Designing a minibinder against a DUF2795 domain-containing protein

The target was a DUF2795 domain-containing protein from Pseudonocardia sp.

Target sequence: MDQLTHVLAGMPYPAAFWQVIAWADYNGVDSQLREIMRKLPAKTYLSLRDVAVSLERCQLPPNSGNGSAGRPPRPA

Starting binder: SSEDEARAAAMSLEELREAVRRLLRRLERARPRTPRDRESAREYRTELRKLLATVDTMSPEEAKIQLRFAYLIVLKFVREVEAANA

Structure prediction before any mutation:
Amino acid sequence: MDQLTHVLAGMPYPAAFWQVIAWADYNGVDSQLREIMRKLPAKTYLSLRDVAVSLERCQLPPNSGNGSAGRPPRPA
Amino acid sequence: SSEDEARAAAMSLEELREAVRRLLRRLERARPRTPRDRESAREYRTELRKLLATVDTMSPEEAKIQLRFAYLIVLKFVREVEAANA
Repeated sequence: MDQLTHVLAGMPYPAAFWQVIAWADYNGVDSQLREIMRKLPAKTYLSLRDVAVSLERCQLPPNSGNGSAGRPPRPA
Repeated sequence: SSEDEARAAAMSLEELREAVRRLLRRLERARPRTPRDRESAREYRTELRKLLATVDTMSPEEAKIQLRFAYLIVLKFVREVEAANA
């Protein structure tokens, strides 16, 4: 389900972290998704995909990554 | 709401600046009832102050987008807090 697409529908980009959360609140995001979204890095988001990718990374178990963005995908 | 969105879209840059300044005063006077709403209000006050302080470093087009965005989001929050206190 694309709940993220729904709650961020119509949001202008670029958007800072606080604007992403506030826009989701404006669109009535549920408490569970809101808690997950509050774990997003404090950066400027350039697109819905940027938010979605960042959110997916926040939901993964801690890994040995540095916490910086830019880790390339591993080849199969 | 669509009425608020239409009103914000019709505002000039100067009108938006004044509207955001006025909204910041309402936010500062609002009395959020829960710890979560108090935290949100503090965050919104910080971000509105930063926006107003930096808006002159933006193009007029970017400034209008940012002010309109901030106005609509924070207006909804402030109205909800005010309604909860009524």

All structures and effects on binding here came from prediction, so they are presumably reasonable guesses rather than measurements.

The first candidate was Q66E, in the binder's fourth helix, where Q66 hydrogen-bonded to the target's Q19. Binding was predicted to go down, and the starting design remained the baseline. The variant could not be placed reliably on the target. Glutamate has glutamine's shape but adds a charge, which may have been unwelcome in this particular setting.

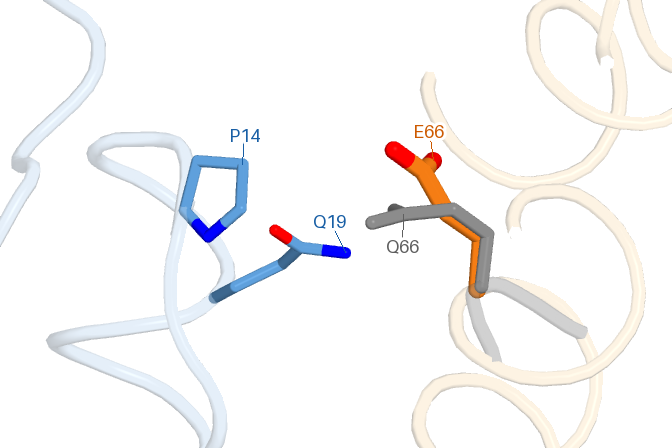
Q66E laid onto the earlier pose near the target's P14 and Q19, with the old side chain gray, the new one orange and target residues blue. Dashes in these pictures mark polar contacts in a single prediction; the text follows the consensus of the predictions, so the two can differ.

Next came S40N/I65Q. S40, in the third helix, grazed the target's R34, while I65, in the fourth, had no lasting contact. Predicted binding was stronger, and this became the baseline. N40 hydrogen-bonded to R34, and Q65 brushed the target's P12 and P14. Asparagine's longer reach plausibly helped, though either change could have been responsible.

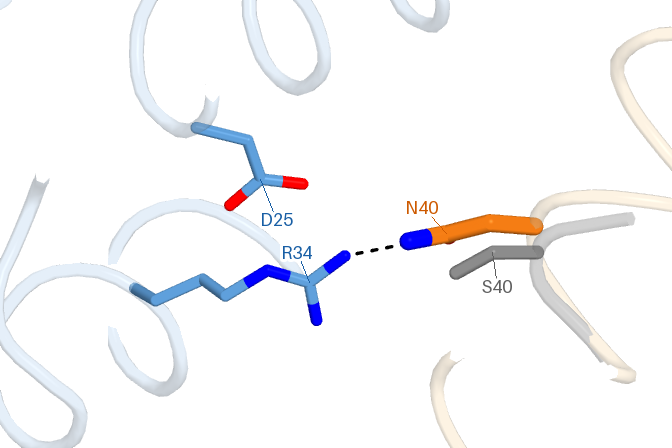
S40N with the target's D25 and R34.

F69N/A70V altered neighbors in the fourth helix. F69 lay against the target's M11, P12, A15, Q19 and W23, and A70 against its W18. The prediction was no gain and no loss, so the baseline stood. N69 retained only P12 and W23, V70 still met W18, and the binder's R36 lost a salt bridge to the target's D25. A larger residue at 70 may have offset a smaller one at 69.

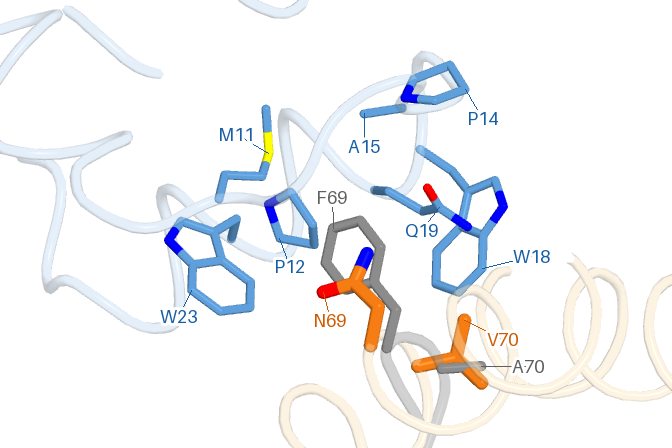
F69N/A70V among the target's M11, P12, W18, Q19 and W23.

E47Q/A70V involved two residues touching the target's W18, with E47 also hydrogen-bonding to it from the third helix. With these changes, predicted binding went up sharply, and both were carried forward. Q47 preserved the hydrogen bond and V70 rested on the ring. Elsewhere, the binder's I73 reached the target's Y26, while its E43 lost a salt bridge to R38 and its F69 left M11. A neutral amide and extra nonpolar bulk may both suit tryptophan, but their effects were not separated.

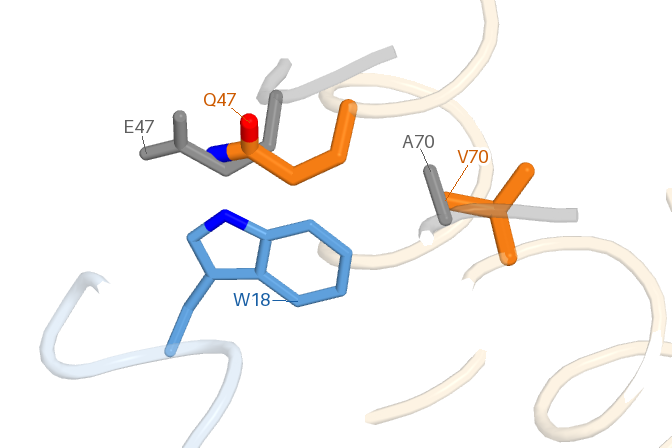
E47Q/A70V around the target's W18.

In S1A/Q66I, the binder's first residue, in a loop, had lightly touched the target's Y26, and Q66 had hydrogen-bonded to Q19. Predicted binding was much weaker than in the baseline, and the pair was discarded. No dependable complex emerged. Isoleucine's side chain cannot hydrogen-bond, a likely cost, although S1A may have contributed.

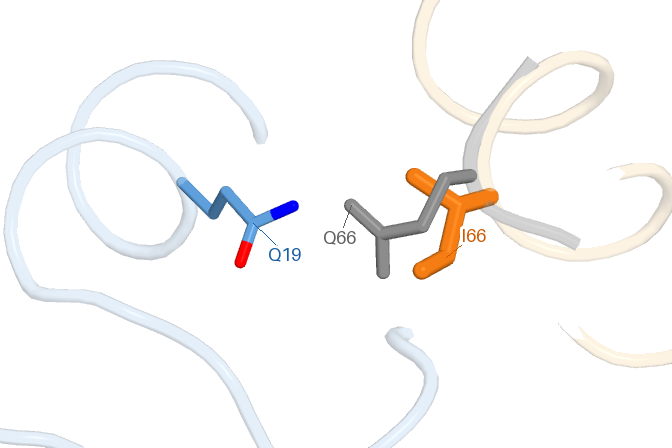
Q66I laid onto the earlier pose beside the target's Q19.

E43A/V70A replaced a residue in the third helix and one in the fourth, both resting on the target's W18. This candidate was dropped, as it was expected to bind far worse. Its position on the target was uncertain. Shortening both side chains probably left the large tryptophan ring poorly covered.

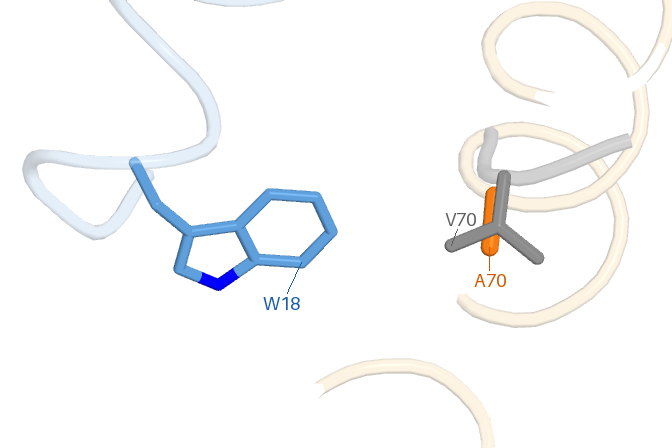
V70A next to the target's W18.

Q47M replaced the glutamine that both touched and hydrogen-bonded to the target's W18. Predicted binding fell steeply, so Q47 stayed. No trustworthy bound arrangement was found. Methionine is similar in length but a poor hydrogen-bond partner, suggesting that nonpolar contact alone was insufficient here.

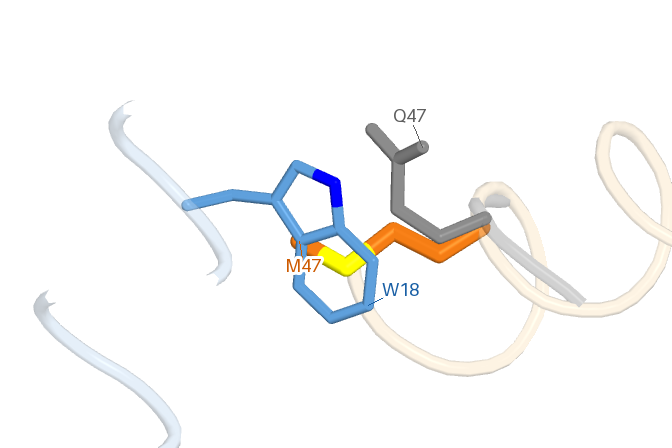
Q47M laid onto the earlier pose beside the target's W18.

E39R reversed a charge in the third helix, where E39 formed a salt bridge with the target's R38. The modelled association was much weaker, and the baseline was retained. R39 found no stable partner, the binder's R36 came away from R34, and its N40 lost a hydrogen bond to D25. Repulsion from the target's arginines probably disturbed this whole polar patch.

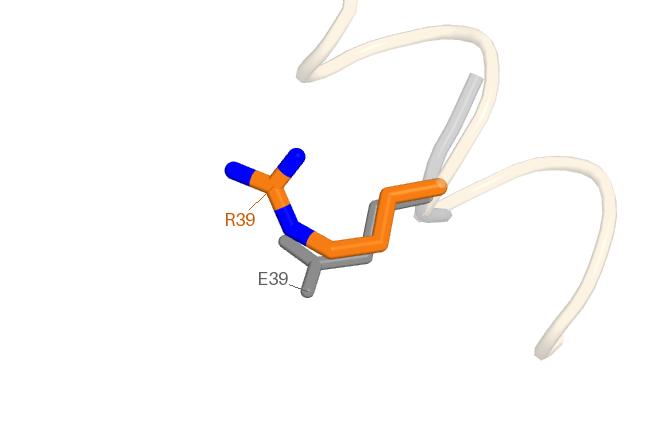
E39R, with the old binder laid onto the new pose and no target residue near enough to draw.

E43D shortened the glutamate that leaned on the target's W18. It was rejected, with far worse predicted binding. D43 no longer held contact with the target. Since the charge was unchanged, the useful part of glutamate was probably its carbon stem, which could reach the ring.

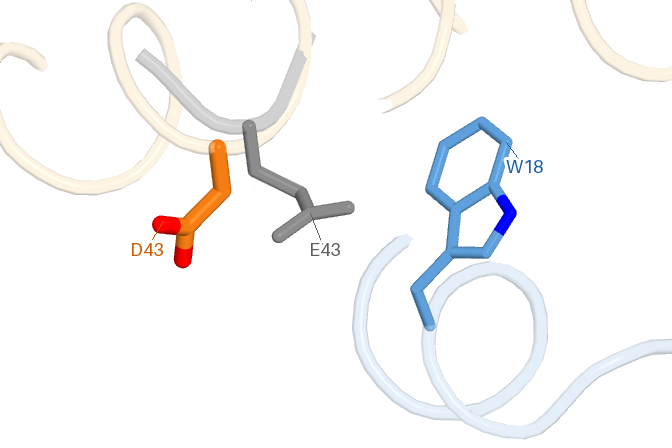
E43D near the target's W18.

E43I put a branched, nonpolar side chain at that same contact with W18. Binding was predicted to go up, making this the new baseline. I43 sat against the ring, presumably offering it more hydrocarbon surface without bringing a charge alongside. That reading also fitted the results with aspartate and alanine.

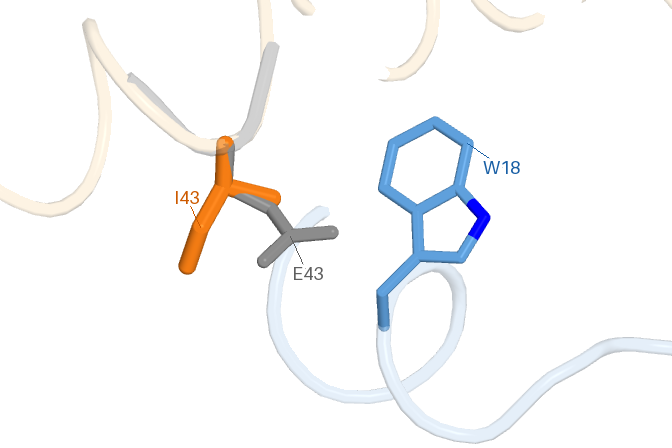
E43I near the target's W18.

R36E/N40M changed two residues of the third helix. R36 formed a salt bridge with the target's D25 and lay against R34 despite their like charges, while N40 hydrogen-bonded to both. Predicted binding was much weaker, and neither change was kept. E36 paired with R34, M40 touched the target's I21, and the binder's Y44 lost W18. The new salt bridge apparently could not make up for the lost polar network.

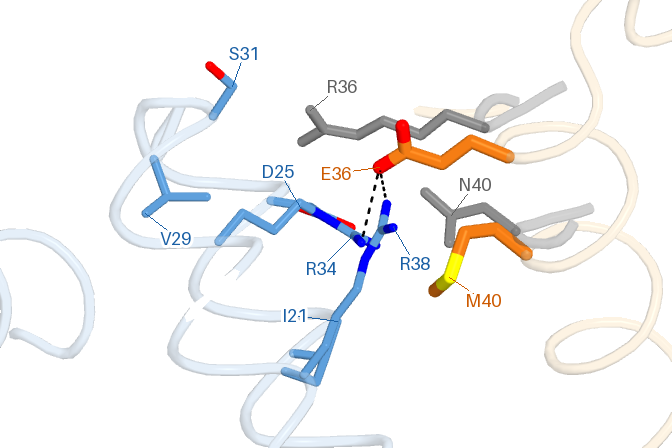
R36E/N40M with the target's I21, D25, R34 and R38.

R36W changed only the arginine lying between the target's D25 and R34. It too was dropped, being expected to bind far worse. W36 still touched R34 but could not form the salt bridge to D25. Farther away, the binder's Q66 lost its hydrogen bond to Q19 and its V70 left W18, hinting that the binder had shifted.

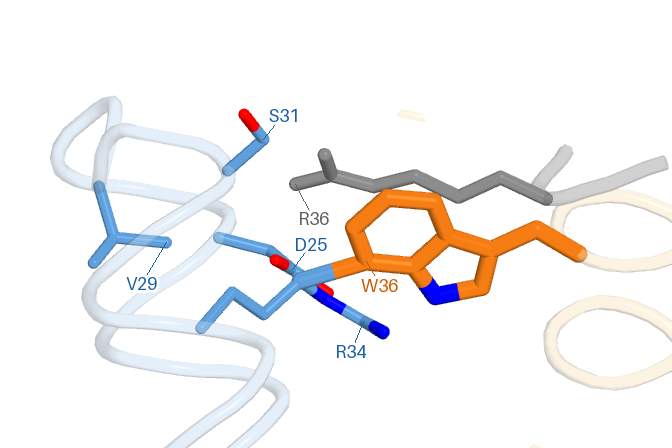
R36W with the target's D25, S31 and R34.

I73V trimmed a fourth-helix residue nestled against the target's A22, W23 and Y26. Predicted binding rose, and V73 joined the baseline. Valine kept the same partners, so the contacts did not explain the gain. A smaller nonpolar group may simply have fitted more comfortably.

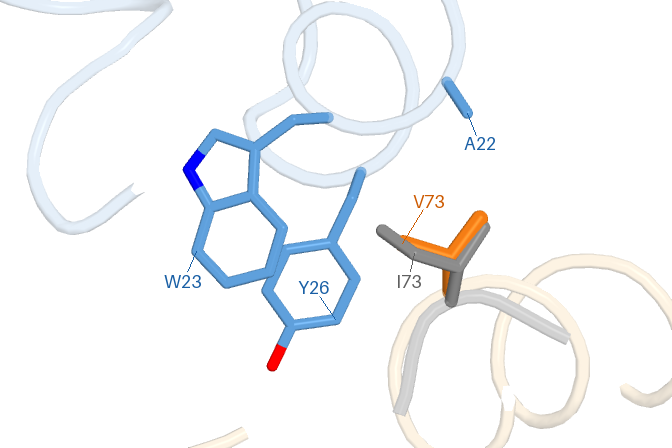
I73V against the target's A22, W23 and Y26.

Q47V/F69I replaced the glutamine hydrogen-bonded to the target's W18 and the phenylalanine spanning its P12, W18, Q19 and W23. The computed association was much weaker than the baseline's, and the pair was set aside. The complex could not be modelled with confidence. Losing the hydrogen bond fitted the earlier methionine result, though losing the aromatic ring may also have mattered.

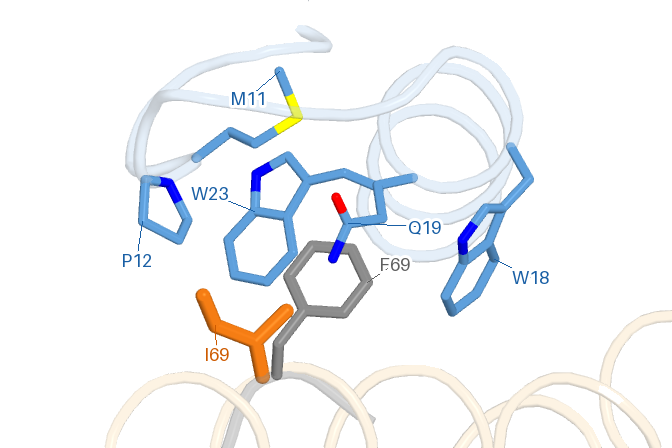
F69I laid onto the earlier pose among the target's M11, P12, W18, Q19 and W23.

V73N put an amide where valine met the target's A22, W23 and Y26. It was discarded, with far worse predicted binding and no reliable placement. Asparagine is close to valine in size, so the likely problem was burying a polar group against a largely nonpolar surface.

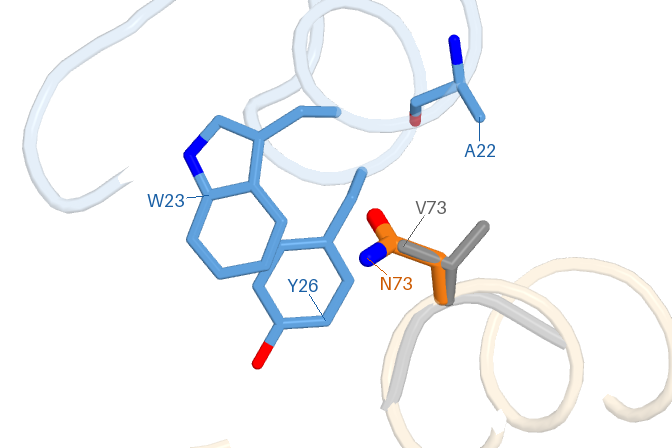
V73N laid onto the earlier pose by the target's A22, W23 and Y26.

Q47R/L72F altered the hydrogen-bond partner of the target's W18 and a fourth-helix leucine lying on its W23 and Y26. Predicted binding went down sharply, leaving the baseline in place. F72 kept leucine's partners, while R47 touched W18 without hydrogen-bonding. Arginine cannot accept a bond from the tryptophan NH, a plausible cause, although crowding by F72 could not be excluded.

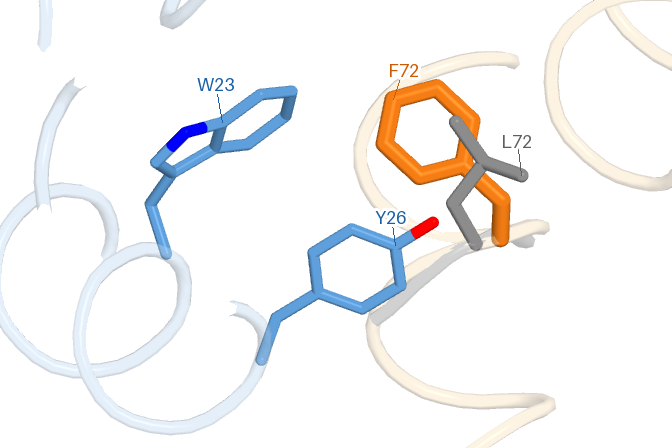
L72F against the target's W23 and Y26.

E18R/Q66E combined a change at the binder's E18, in the second helix and without lasting target contact, with another at Q66, the partner of the target's Q19. Predicted binding was about as strong as in the baseline, which was retained. R18 also stayed off the target, and E66 hydrogen-bonded to Q19. Glutamate could therefore serve here, unlike in the first candidate, perhaps because of the improved surrounding interface or the offsetting charge of R18.

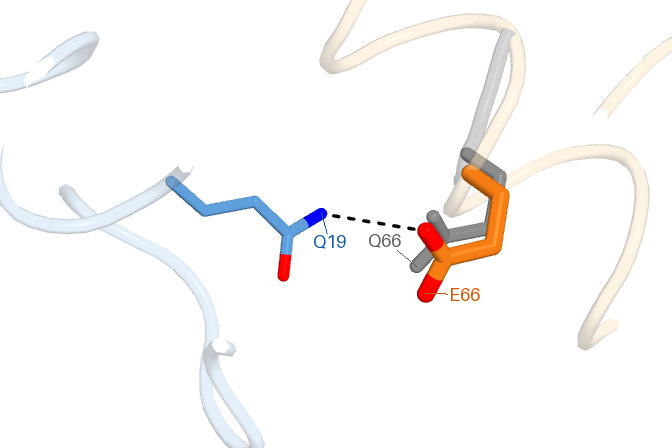
Q66E beside the target's Q19.

L72G removed the side chain resting on the target's W23 and Y26. It was dropped for worse predicted binding. G72 only skimmed Y26. The lost nonpolar contact probably mattered, and glycine also tends to destabilize helices.

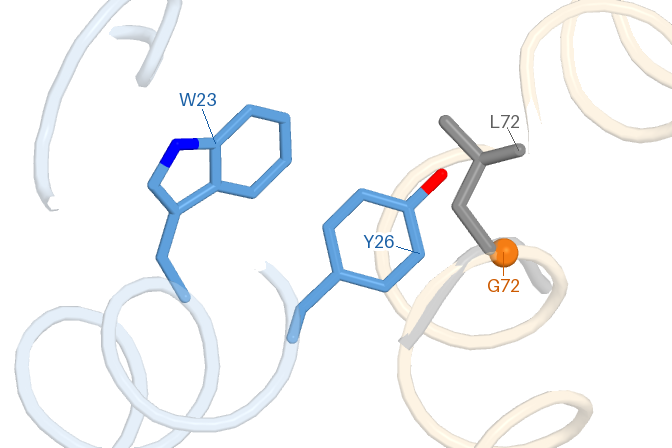
L72G near the target's W23 and Y26.

The best design carried S40N/E43I/E47Q/I65Q/A70V/I73V and was predicted to bind far better than the starting binder, with a confidently modelled interface.

Final binder: SSEDEARAAAMSLEELREAVRRLLRRLERARPRTPRDRENARIYRTQLRKLLATVDTMSPEEAKQQLRFVYLVVLKFVREVEAANA

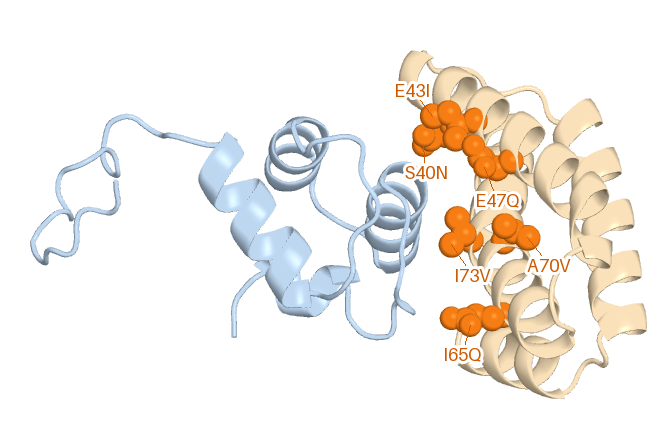
The final complex, with the target pale blue, the binder pale orange and side chains differing from the start as orange spheres.

The predictions favored a binder whose third and fourth helices surrounded the target's W18. That meant isoleucine at 43, with V70, Y44 and F69 also against the ring, and a hydrogen-bond acceptor at 47, where the best design had glutamine. Short side chains at 43 and loss of the hydrogen bond at 47 went with large predicted losses. The target's A22, W23 and Y26 favored nonpolar partners, namely a compact valine at 73 rather than asparagine, and leucine at 72 rather than glycine.

Around this core, the predictions favored matched polar groups on the binder: R36 for the target's D25, N40 for D25 and R34, E39 for R38, and a hydrogen-bonding residue at 66, most consistently glutamine, for Q19. They argued against reversing the charge at 39 or trading these polar partners for hydrophobic bulk.